Designing a nanobody against the nucleocapsid protein

Target, the nucleocapsid protein (possibly a single domain of it): MTLYEELNNALERVCRINIRFMGDQQHADELTENVSGPLERLRIGQASRRDMGVLCASGIVHEANLFGANIPNVIDEMIEKMKAEVQY

Starting nanobody, numbered sequentially along the chain: EVQLVESGGGLVQAGGSLRLSCAASGFPVSKFIMYWYRQAPGKQRVVVASILPRGTTIYSNSVKGRFTISRDNAKNTVYLQMNSLKPEDTAVYYCARRGRFIFSPDLHWGQGTQVTVSS

A model of the two together, with the target as the first chain:
């Protein structure tokens, strides 16, 4: 899986848990809105250092790693992983 | 039910401009991520530009500064203004809609419109 695919799956899991378990649609909507730009830029291979920071701060990198994604905790390494992957 | 109809393609000389339109029906363009993709002969379909529900725009590096995606919510139409066209911009251009949720992988496609840039 690409970095985008791992984080997109993590976003889905977090949103579904917040809606179903906590009844917290507002948190799911706020999270989604916050990461939508960064995720779309990541999908096309153009996420900036700031975008990676937003993705890390959102908690979806941590969530992905709980499920075995093995995403590095260093922004420069995330950028290099993105560059090494398909830009689609 | 969901329909995307592209128009505005044609033959243009290098350095010229074109404006593509995507008339959408069956859904409001303001509520979905909307895309322009292009497919050059013998190549895979690639993203050119995106516009998010709140209006954020994102461009591929190859078109940044030359192309502008926009929308008119009242006409339910998405546009691609293409300036400073180059022969390498020659492709079929497709309008596309993301699924209801941003994590959905499915895209809904239009039929495409041909853009040909001659030198």
């Amino acid at each position: 899986m690409t970095l985008y695919e791992e984080l997109n799956n993590a976003l889905e899991r977090v949103c579904r848990i917040n809606i179903r378990f906590m009844g917290d649609q507002q948190h799911a909507d706020e999270l989604t809105e916050n990461v939508s730009g960064p995720l779309e830029r990541l999908r096309i291979g153009q996420a900036s250092r700031r975008d990676m920071g937003v993705l890390c701060a959102s908690g979806i990198v941590h969530e992905a790693n709980l499920f075995g994604a093995n995403i590095p905790n260093v922004i420069d390494e995330m950028i290099e992983k993105m560059k090494a992957e398909v830009q689609y | 039910e969901v329909q995307l109809v592209e128009s505005g393609g044609g033959l243009v000389q290098a350095g010229g401009s074109l404006r593509l339109s995507c008339a959408a029906s069956g859904f409001p363009v303001s509520k979905f991520i909307m895309y322009w993709y292009r497919q050059a002969p013998g190549k895979q379909r690639v993203v050119v530009a995106s516009i998010l529900p709140r209006g954020t725009t994102i461009y591929s590096n190859s078109v940044k500064g030359r192309f502008t995606i926009s929308r008119d919510n009242a006409k339910n139409t998405v546009y691609l203004q293409m300036n400073s066209l180059k022969p390498e911009d020659t492709a079929v251009y497709y309008c596309a809609r993301r699924g209801r949720f941003i994590f959905s992988p499915d895209l809904h496609w239009g039929q495409g419109t041909q853009v040909t840039v001659s030198s």

Every structure and binding outcome described here is a computational prediction, not a measurement.

How does I33L+Y59W affect predicted binding? The starting nanobody is the first reference, meaning the best design so far. It has no reliable placement on the target, so no contacts can be assigned to its I33, in the CDR1 loop, or its Y59, in CDR2.

The effect is unfavourable: predicted binding suffers. With a reshaped aliphatic side chain and a larger aromatic ring, the mutant still has no dependable pose, so contacts cannot explain the decline.

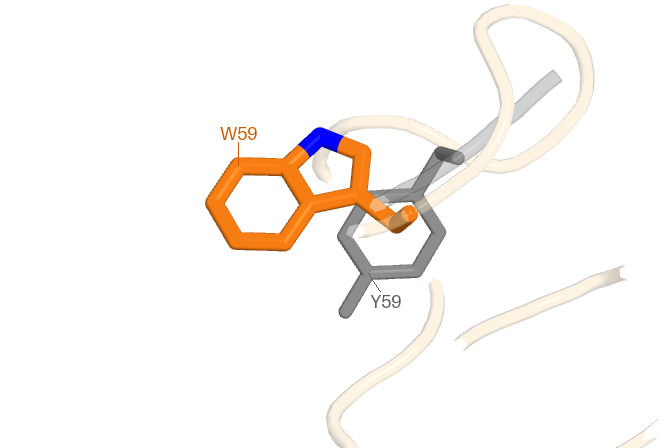
Binder edit Y59W, with no target residue near enough to draw; close-ups show the old side chain in gray, the new one in orange and target residues in blue. These views use one predicted model apiece and draw its polar contacts as dashes; the description keeps to bonds found in a majority of the models.

Does Y35H+R98W help, hurt or make no difference? Binder Y35 lies in CDR1 and R98 in CDR3, and neither has an identifiable partner in the reference.

It is predicted to hurt. The mutant shrinks one aromatic ring and trades a positive charge for a bulky indole. Its position on the target remains uncertain, and either edit could be responsible.

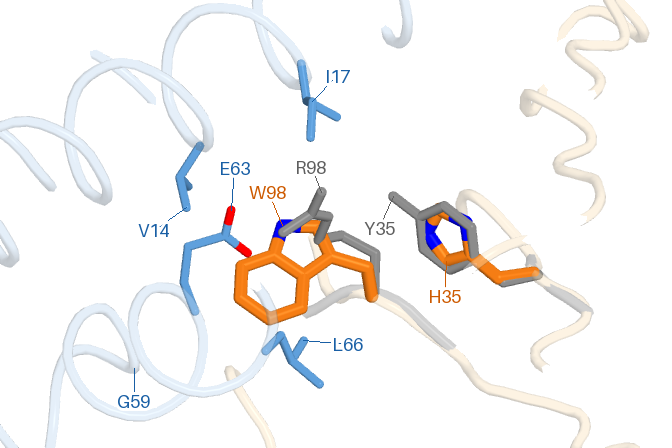
Binder edits Y35H+R98W, with the old binder laid onto the new pose, beside target V14, I17, G59, E63 and L66.

True or false: R54K+T56R would outperform the reference in predicted binding? Both positions belong to the binder's CDR2, whose contacts are unresolved.

False, it is expected to underperform. Lysine keeps the positive charge at position 54, and arginine adds another close by. No trustworthy interface emerges to show why the pair does worse.

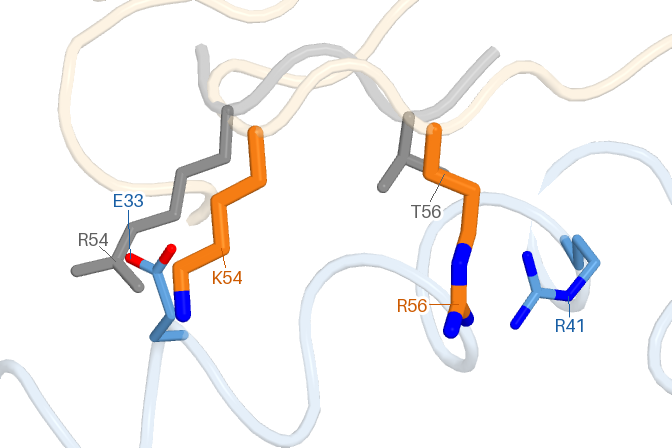
Binder edits R54K+T56R, shown with target E33 and R41.

What effect does Y35Q+R54N have on modelled binding? The reference is still the starting nanobody, with no firm contacts for its Y35 or R54.

Modelled binding suffers. Neutral amides replace an aromatic ring and a charged group, and the mutant again lacks a convincing pose. The cause stays open, and both edits are dropped.

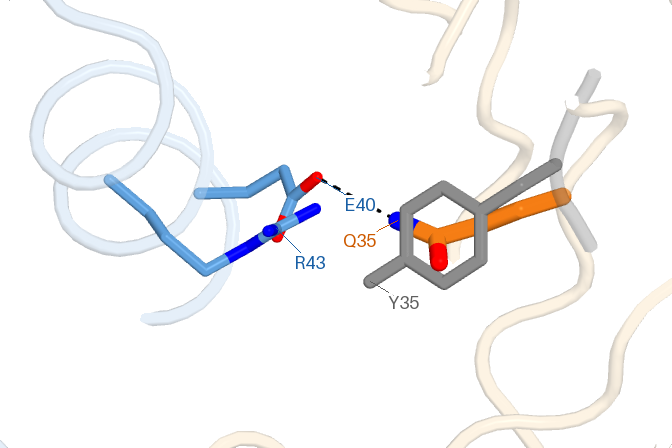
Binder edit Y35Q, shown with target E40 and R43.

Is I102V+P105T helpful, harmful or neutral? Both edits fall in the binder's CDR3, where I102 and P105 have no established target partners.

It is predicted to help, and this mutant becomes the reference. The nanobody now has a well-defined pose, with its V102 resting against target T32 and S36 and its T105 grazing target N8. Valine is a carbon smaller than isoleucine, and removing proline frees the backbone, so the loop may fit the target's helices more easily. Neither edit can be credited alone.

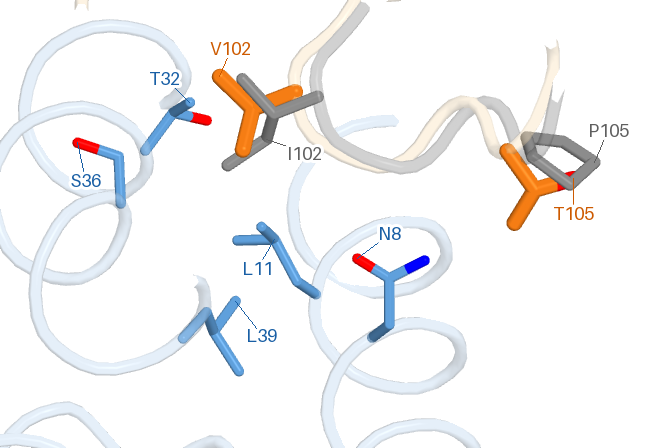
Binder edits I102V+P105T, shown with target N8, L11, T32, S36 and L39.

True or false: Y35K would beat the reference in predicted binding? Binder Y35 lies against target E40 and forms a hydrogen bond with it.

False, it is predicted to do far worse, and the pose is no longer reliable. Lysine might seem a natural partner for glutamate, but its flexible chain cannot reproduce a flat ring holding a hydroxyl in place. This single edit suggests that shape and hydrogen-bond geometry matter more here than opposite charge.

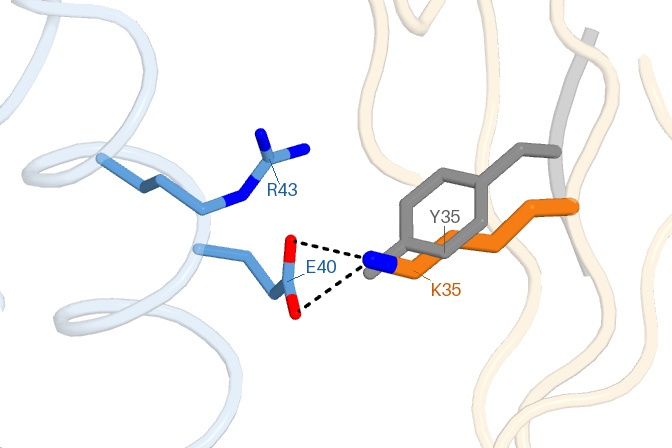
Binder edit Y35K, shown with target E40 and R43.

How does predicted binding respond to L52V+R98K? Binder L52, in CDR2, rests on target S36. Binder R98 hydrogen-bonds to target Y4 and forms a salt bridge with target E40, although it also sits near the like charge of target R43.

Predicted binding suffers badly, and the mutant has no secure placement. Both edits look conservative, but valine has less reach than leucine, and lysine lacks the broad guanidinium group that lets arginine engage several partners at once. Either loss could account for the result.

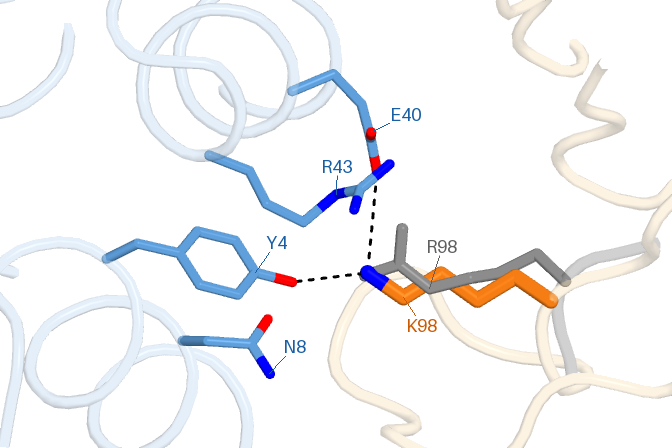
Binder edit R98K, shown with target Y4, N8, E40 and R43.

Does P53K+R54K help, hurt or leave things unchanged? In the binder's CDR2, P53 makes no consistent target contact, while R54 leans on target E33 and forms a salt bridge with it.

It helps in the prediction, and both edits join the reference. Binder K54 keeps the packing and the salt bridge with target E33, and K53 finds no lasting partner. The contacts therefore do not explain the gain. A freer backbone or extra positive charge near an acidic patch might contribute.

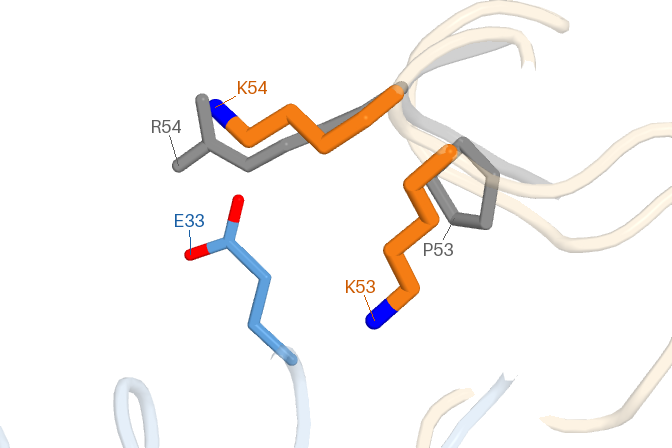
Binder edits P53K+R54K, shown with target E33.

True or false: P28T would improve on the reference's modelled binding? Binder P28 sits in CDR1 and has no persistent contact with the target.

False, the two are predicted to roughly tie. Threonine does not engage the target either, which probably explains why the swap matters so little. The reference keeps its proline.

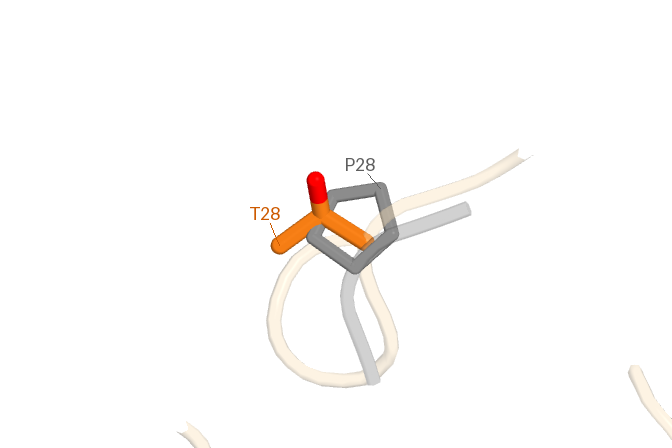
Binder edit P28T, with no target residue close enough to be drawn.

What does Y35K+L52T do to predicted binding? Binder Y35 still packs against target E40 and hydrogen-bonds to it, while binder L52 now only brushes target S36 and G37.

The predicted effect is strongly unfavourable, and the pose becomes uncertain. Y35K was very damaging on its own, so losing the tyrosine is probably enough to explain this. Little can be concluded about threonine at position 52.

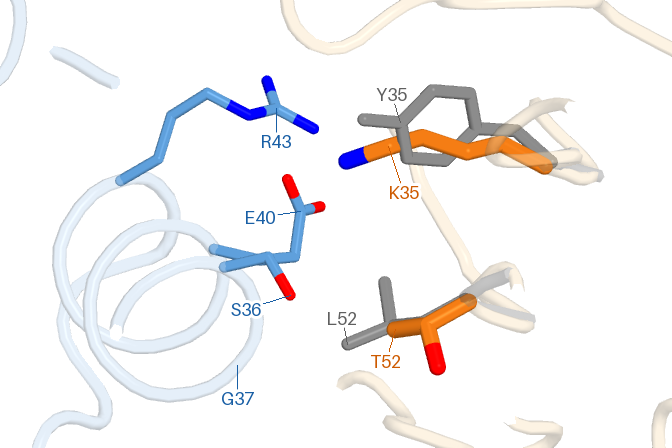
Binder edits Y35K+L52T, with the mutant laid onto the earlier design's pose, beside target S36, G37, E40 and R43.

Is V102I+F103M a help, a hindrance or neither? In CDR3, binder V102 sits against target T32 and S36. Its neighbour F103 nestles against target L11, E12 and C15 and makes a backbone hydrogen bond to target N8.

It is predicted to hurt greatly, leaving no dependable pose. Restoring isoleucine may crowd a close fit, while methionine stays hydrophobic but gives up the rigid face that phenylalanine lays on the helix. The two effects cannot be separated here.

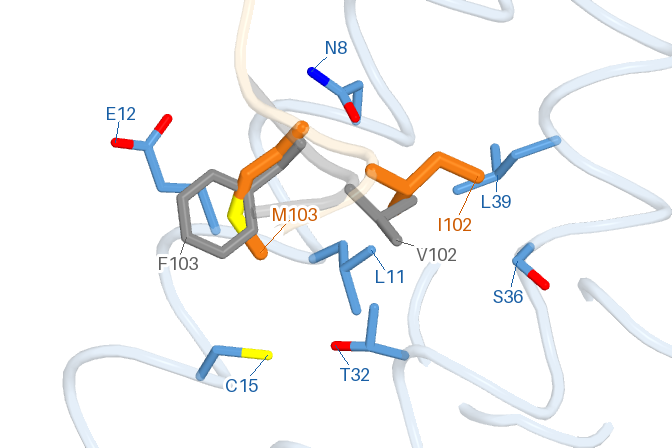
Binder edits V102I+F103M, shown with target N8, L11, E12, C15, T32, S36 and L39.

True or false: I58L+R98N would surpass the reference in predicted binding? Binder I58, in CDR2, lies against target E40 and R41. Binder R98 bonds with target Y4 and E40, close to target R43.

False, it is expected to fall far short, and it cannot be placed with confidence. Asparagine is short and neutral, so it cannot preserve the salt bridge. Leucine branches differently from isoleucine and may also fit less well, but the share of each edit is unknown.

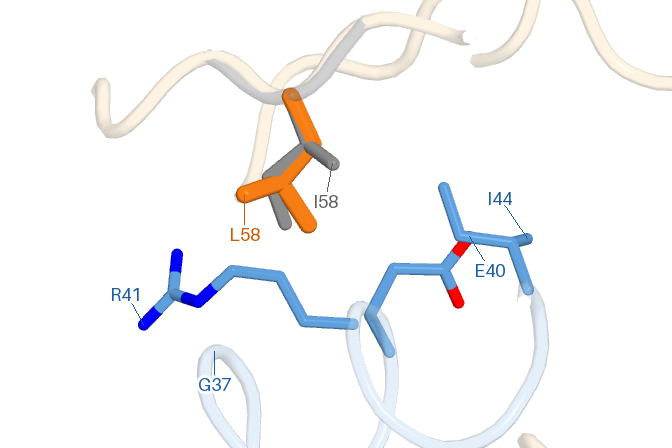
Binder edit I58L, with the mutant laid onto the earlier design's pose, beside target G37, E40, R41 and I44.

How does S50H+F103N change computed binding? Binder S50, in CDR2, touches target E40 and hydrogen-bonds to it. Binder F103 covers target L11, E12 and C15, with a backbone hydrogen bond to target N8.

Computed binding suffers severely, and no clear interface remains. Histidine may be too large for the space that serine occupies, and asparagine offers little of phenylalanine's nonpolar surface. Either could be sufficient.

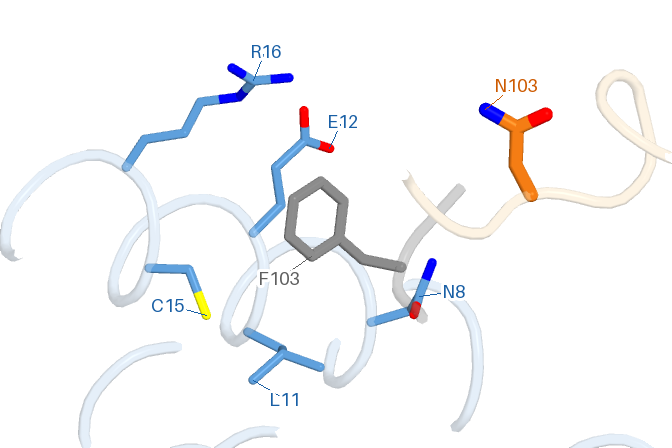
Binder edit F103N, with the mutant laid onto the earlier design's pose, beside target N8, L11, E12, C15 and R16.

Does I58L+V102I help, hurt or come out even? Binder I58 contacts target E40 and R41, and binder V102 contacts target T32 and S36.

It hurts predicted binding heavily, and the pose is again unreliable. Neither edit alters charge or polarity much, which points to side-chain shape as the likely cause. Each has appeared in another poor mutant, but never alone, so the blame cannot be assigned to one.

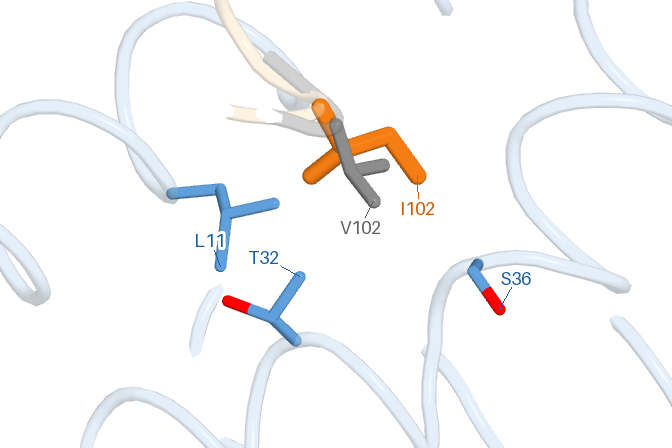
Binder edit V102I, shown with target L11, T32 and S36.

True or false: L107F would outdo the reference in predicted binding? Binder L107 lies near the end of CDR3 and has no regular target partner.

True, it is predicted to outperform it by a wide margin, and it becomes the reference. F107 makes no sustained target contact either. Elsewhere, binder framework residue N61 gains a backbone hydrogen bond to target Q46, while binder K64 loses its hydrogen bond to that residue. This exchange does not clearly explain so large a gain. The ring may act indirectly, perhaps by steadying CDR3 against the body of the nanobody.

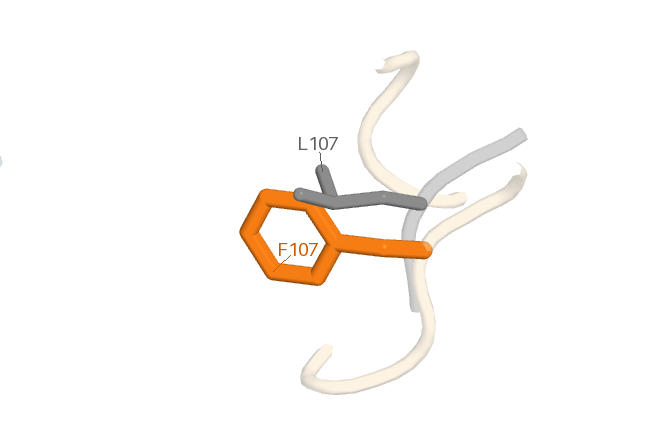
Binder edit L107F, with no target residue close enough to be drawn.

What is the predicted effect of Y35R+I58E? Binder Y35 hydrogen-bonds to target E40 and now rests against both E40 and R43 of the target. Binder I58 lies on target E40 and R41.

It is highly unfavourable for predicted binding, and the mutant has no settled pose. In the reference arrangement, the new arginine would be near target R43 and the new glutamate near target E40. Each could meet repulsion despite an opposite charge nearby, and each replaces a side chain suited to packing.

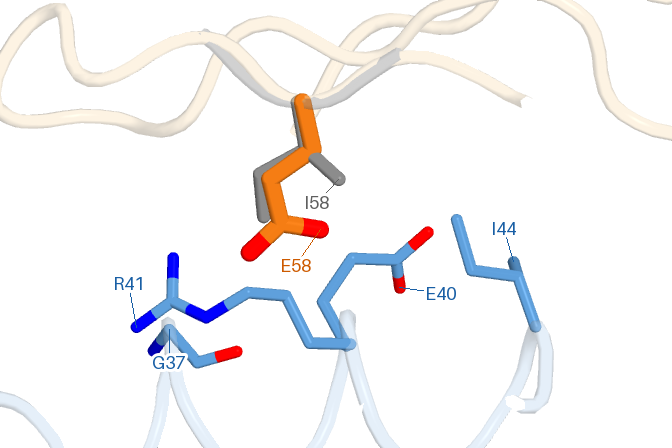
Binder edit I58E, with the mutant laid onto the earlier design's pose, beside target G37, E40, R41 and I44.

Is R98S beneficial, damaging or neutral? Binder R98 keeps its hydrogen bond to target Y4 and its salt bridge with target E40, alongside the positive charge of target R43.

It is predicted to be very damaging, and confidence in the pose is lost. Serine removes any repulsion from target R43, but it is uncharged and probably too short to reach the arginine's partners. This lone edit suggests that those bonds are worth much more than the repulsion costs.

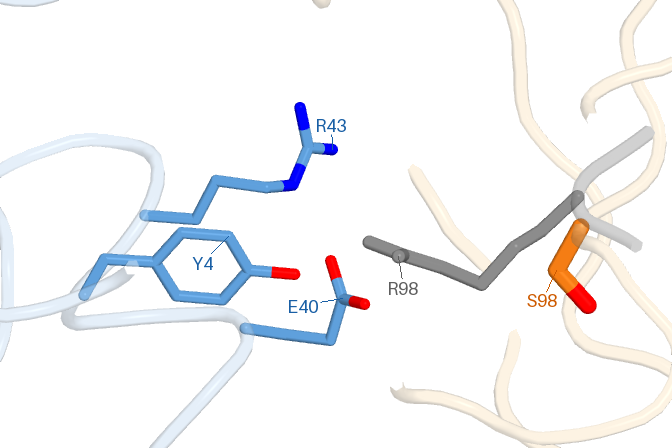
Binder edit R98S, shown with target Y4, E40 and R43.

True or false: S50H would exceed the reference in modelled binding? Binder S50 sits against target E40 and shares a hydrogen bond with it.

False, it is modelled as far worse, with no reliable placement. Histidine can also donate a hydrogen bond, so the likely trouble is its bulk or geometry. This edit alone could have sunk S50H+F103N, which leaves the cost of F103N undetermined.

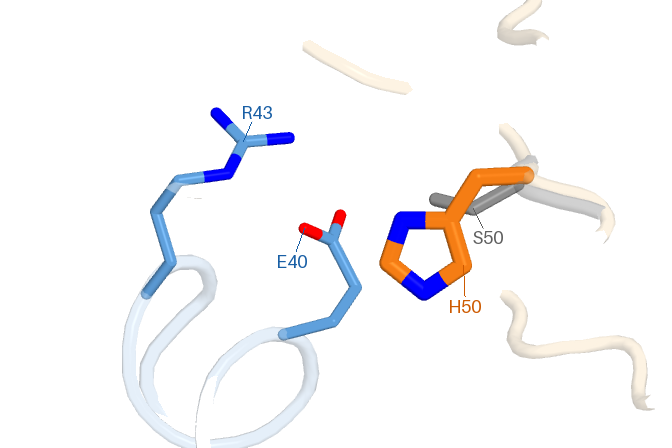
Binder edit S50H, with the mutant laid onto the earlier design's pose, beside target E40 and R43.

How does I33D+I58K bear on predicted binding? Binder I33 makes only glancing contact with target S36, while binder I58 presses against target E40 and R41.

Predicted binding drops sharply, and the interface is no longer well defined. Both edits put charge where a hydrophobic side chain met the target, and shielding a charge from water is costly. Lysine may also be repelled by target R41, though neither edit is tested alone.

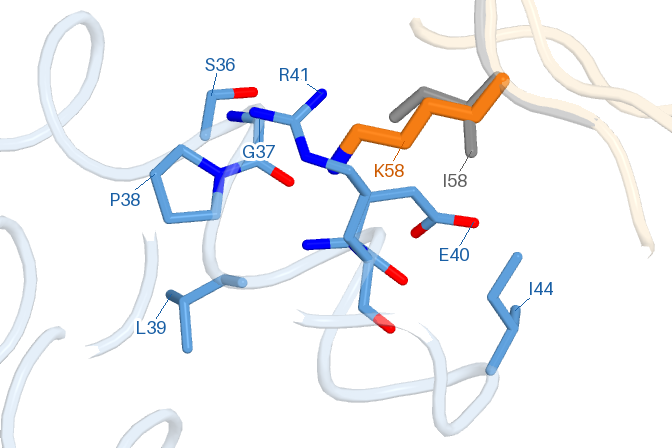
Binder edit I58K, with the mutant laid onto the earlier design's pose, beside target S36, G37, P38, L39, E40, R41 and I44.

The best design overall carries P53K+R54K+I102V+P105T+L107F. It has a confidently modelled interface and is predicted to bind far better than the starting nanobody.

Final sequence: EVQLVESGGGLVQAGGSLRLSCAASGFPVSKFIMYWYRQAPGKQRVVVASILKKGTTIYSNSVKGRFTISRDNAKNTVYLQMNSLKPEDTAVYYCARRGRFVFSTDFHWGQGTQVTVSS

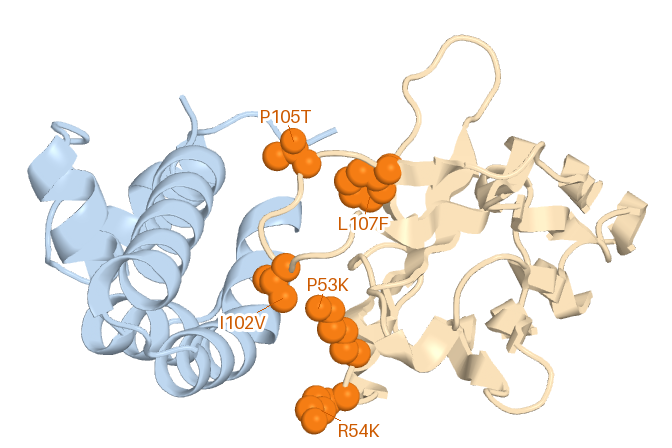
The whole final complex, with the target in pale blue, the binder in pale orange and side chains that differ from the start as orange spheres.

On this largely helical site, the predictions favour a binder that surrounds target E40 with well-fitted partners. In the nanobody these are tyrosine at 35 for packing and hydrogen bonding, a small serine at 50, and arginine at 98, which forms the salt bridge and also reaches target Y4. The evidence is firmest here, because a single edit at each position causes a large predicted loss.

Around that centre, the predictions favour hydrophobic side chains of particular shapes: binder L52 on target S36 and E40, binder I58 on target E40 and R41, a compact binder V102 on target T32 and S36, and an aromatic binder F103 on target L11, E12 and C15. These preferences come from paired edits and are less certain. The interface extends to binder Y37, which hydrogen-bonds to target R43, binder V47, which rests on target I44, and binder Y59 and N61, which hydrogen-bond to the target's loop residue Q46.

The predictions also favour phenylalanine at binder position 107, despite its lack of steady target contact, along with the lysine pair at 53 and 54 and threonine at 105 in company with V102. They argue against replacing binder Y35 with a positive residue, enlarging S50, shortening R98, placing charge at 58, or assuming that a similar aliphatic side chain will fit equally well at a packed position.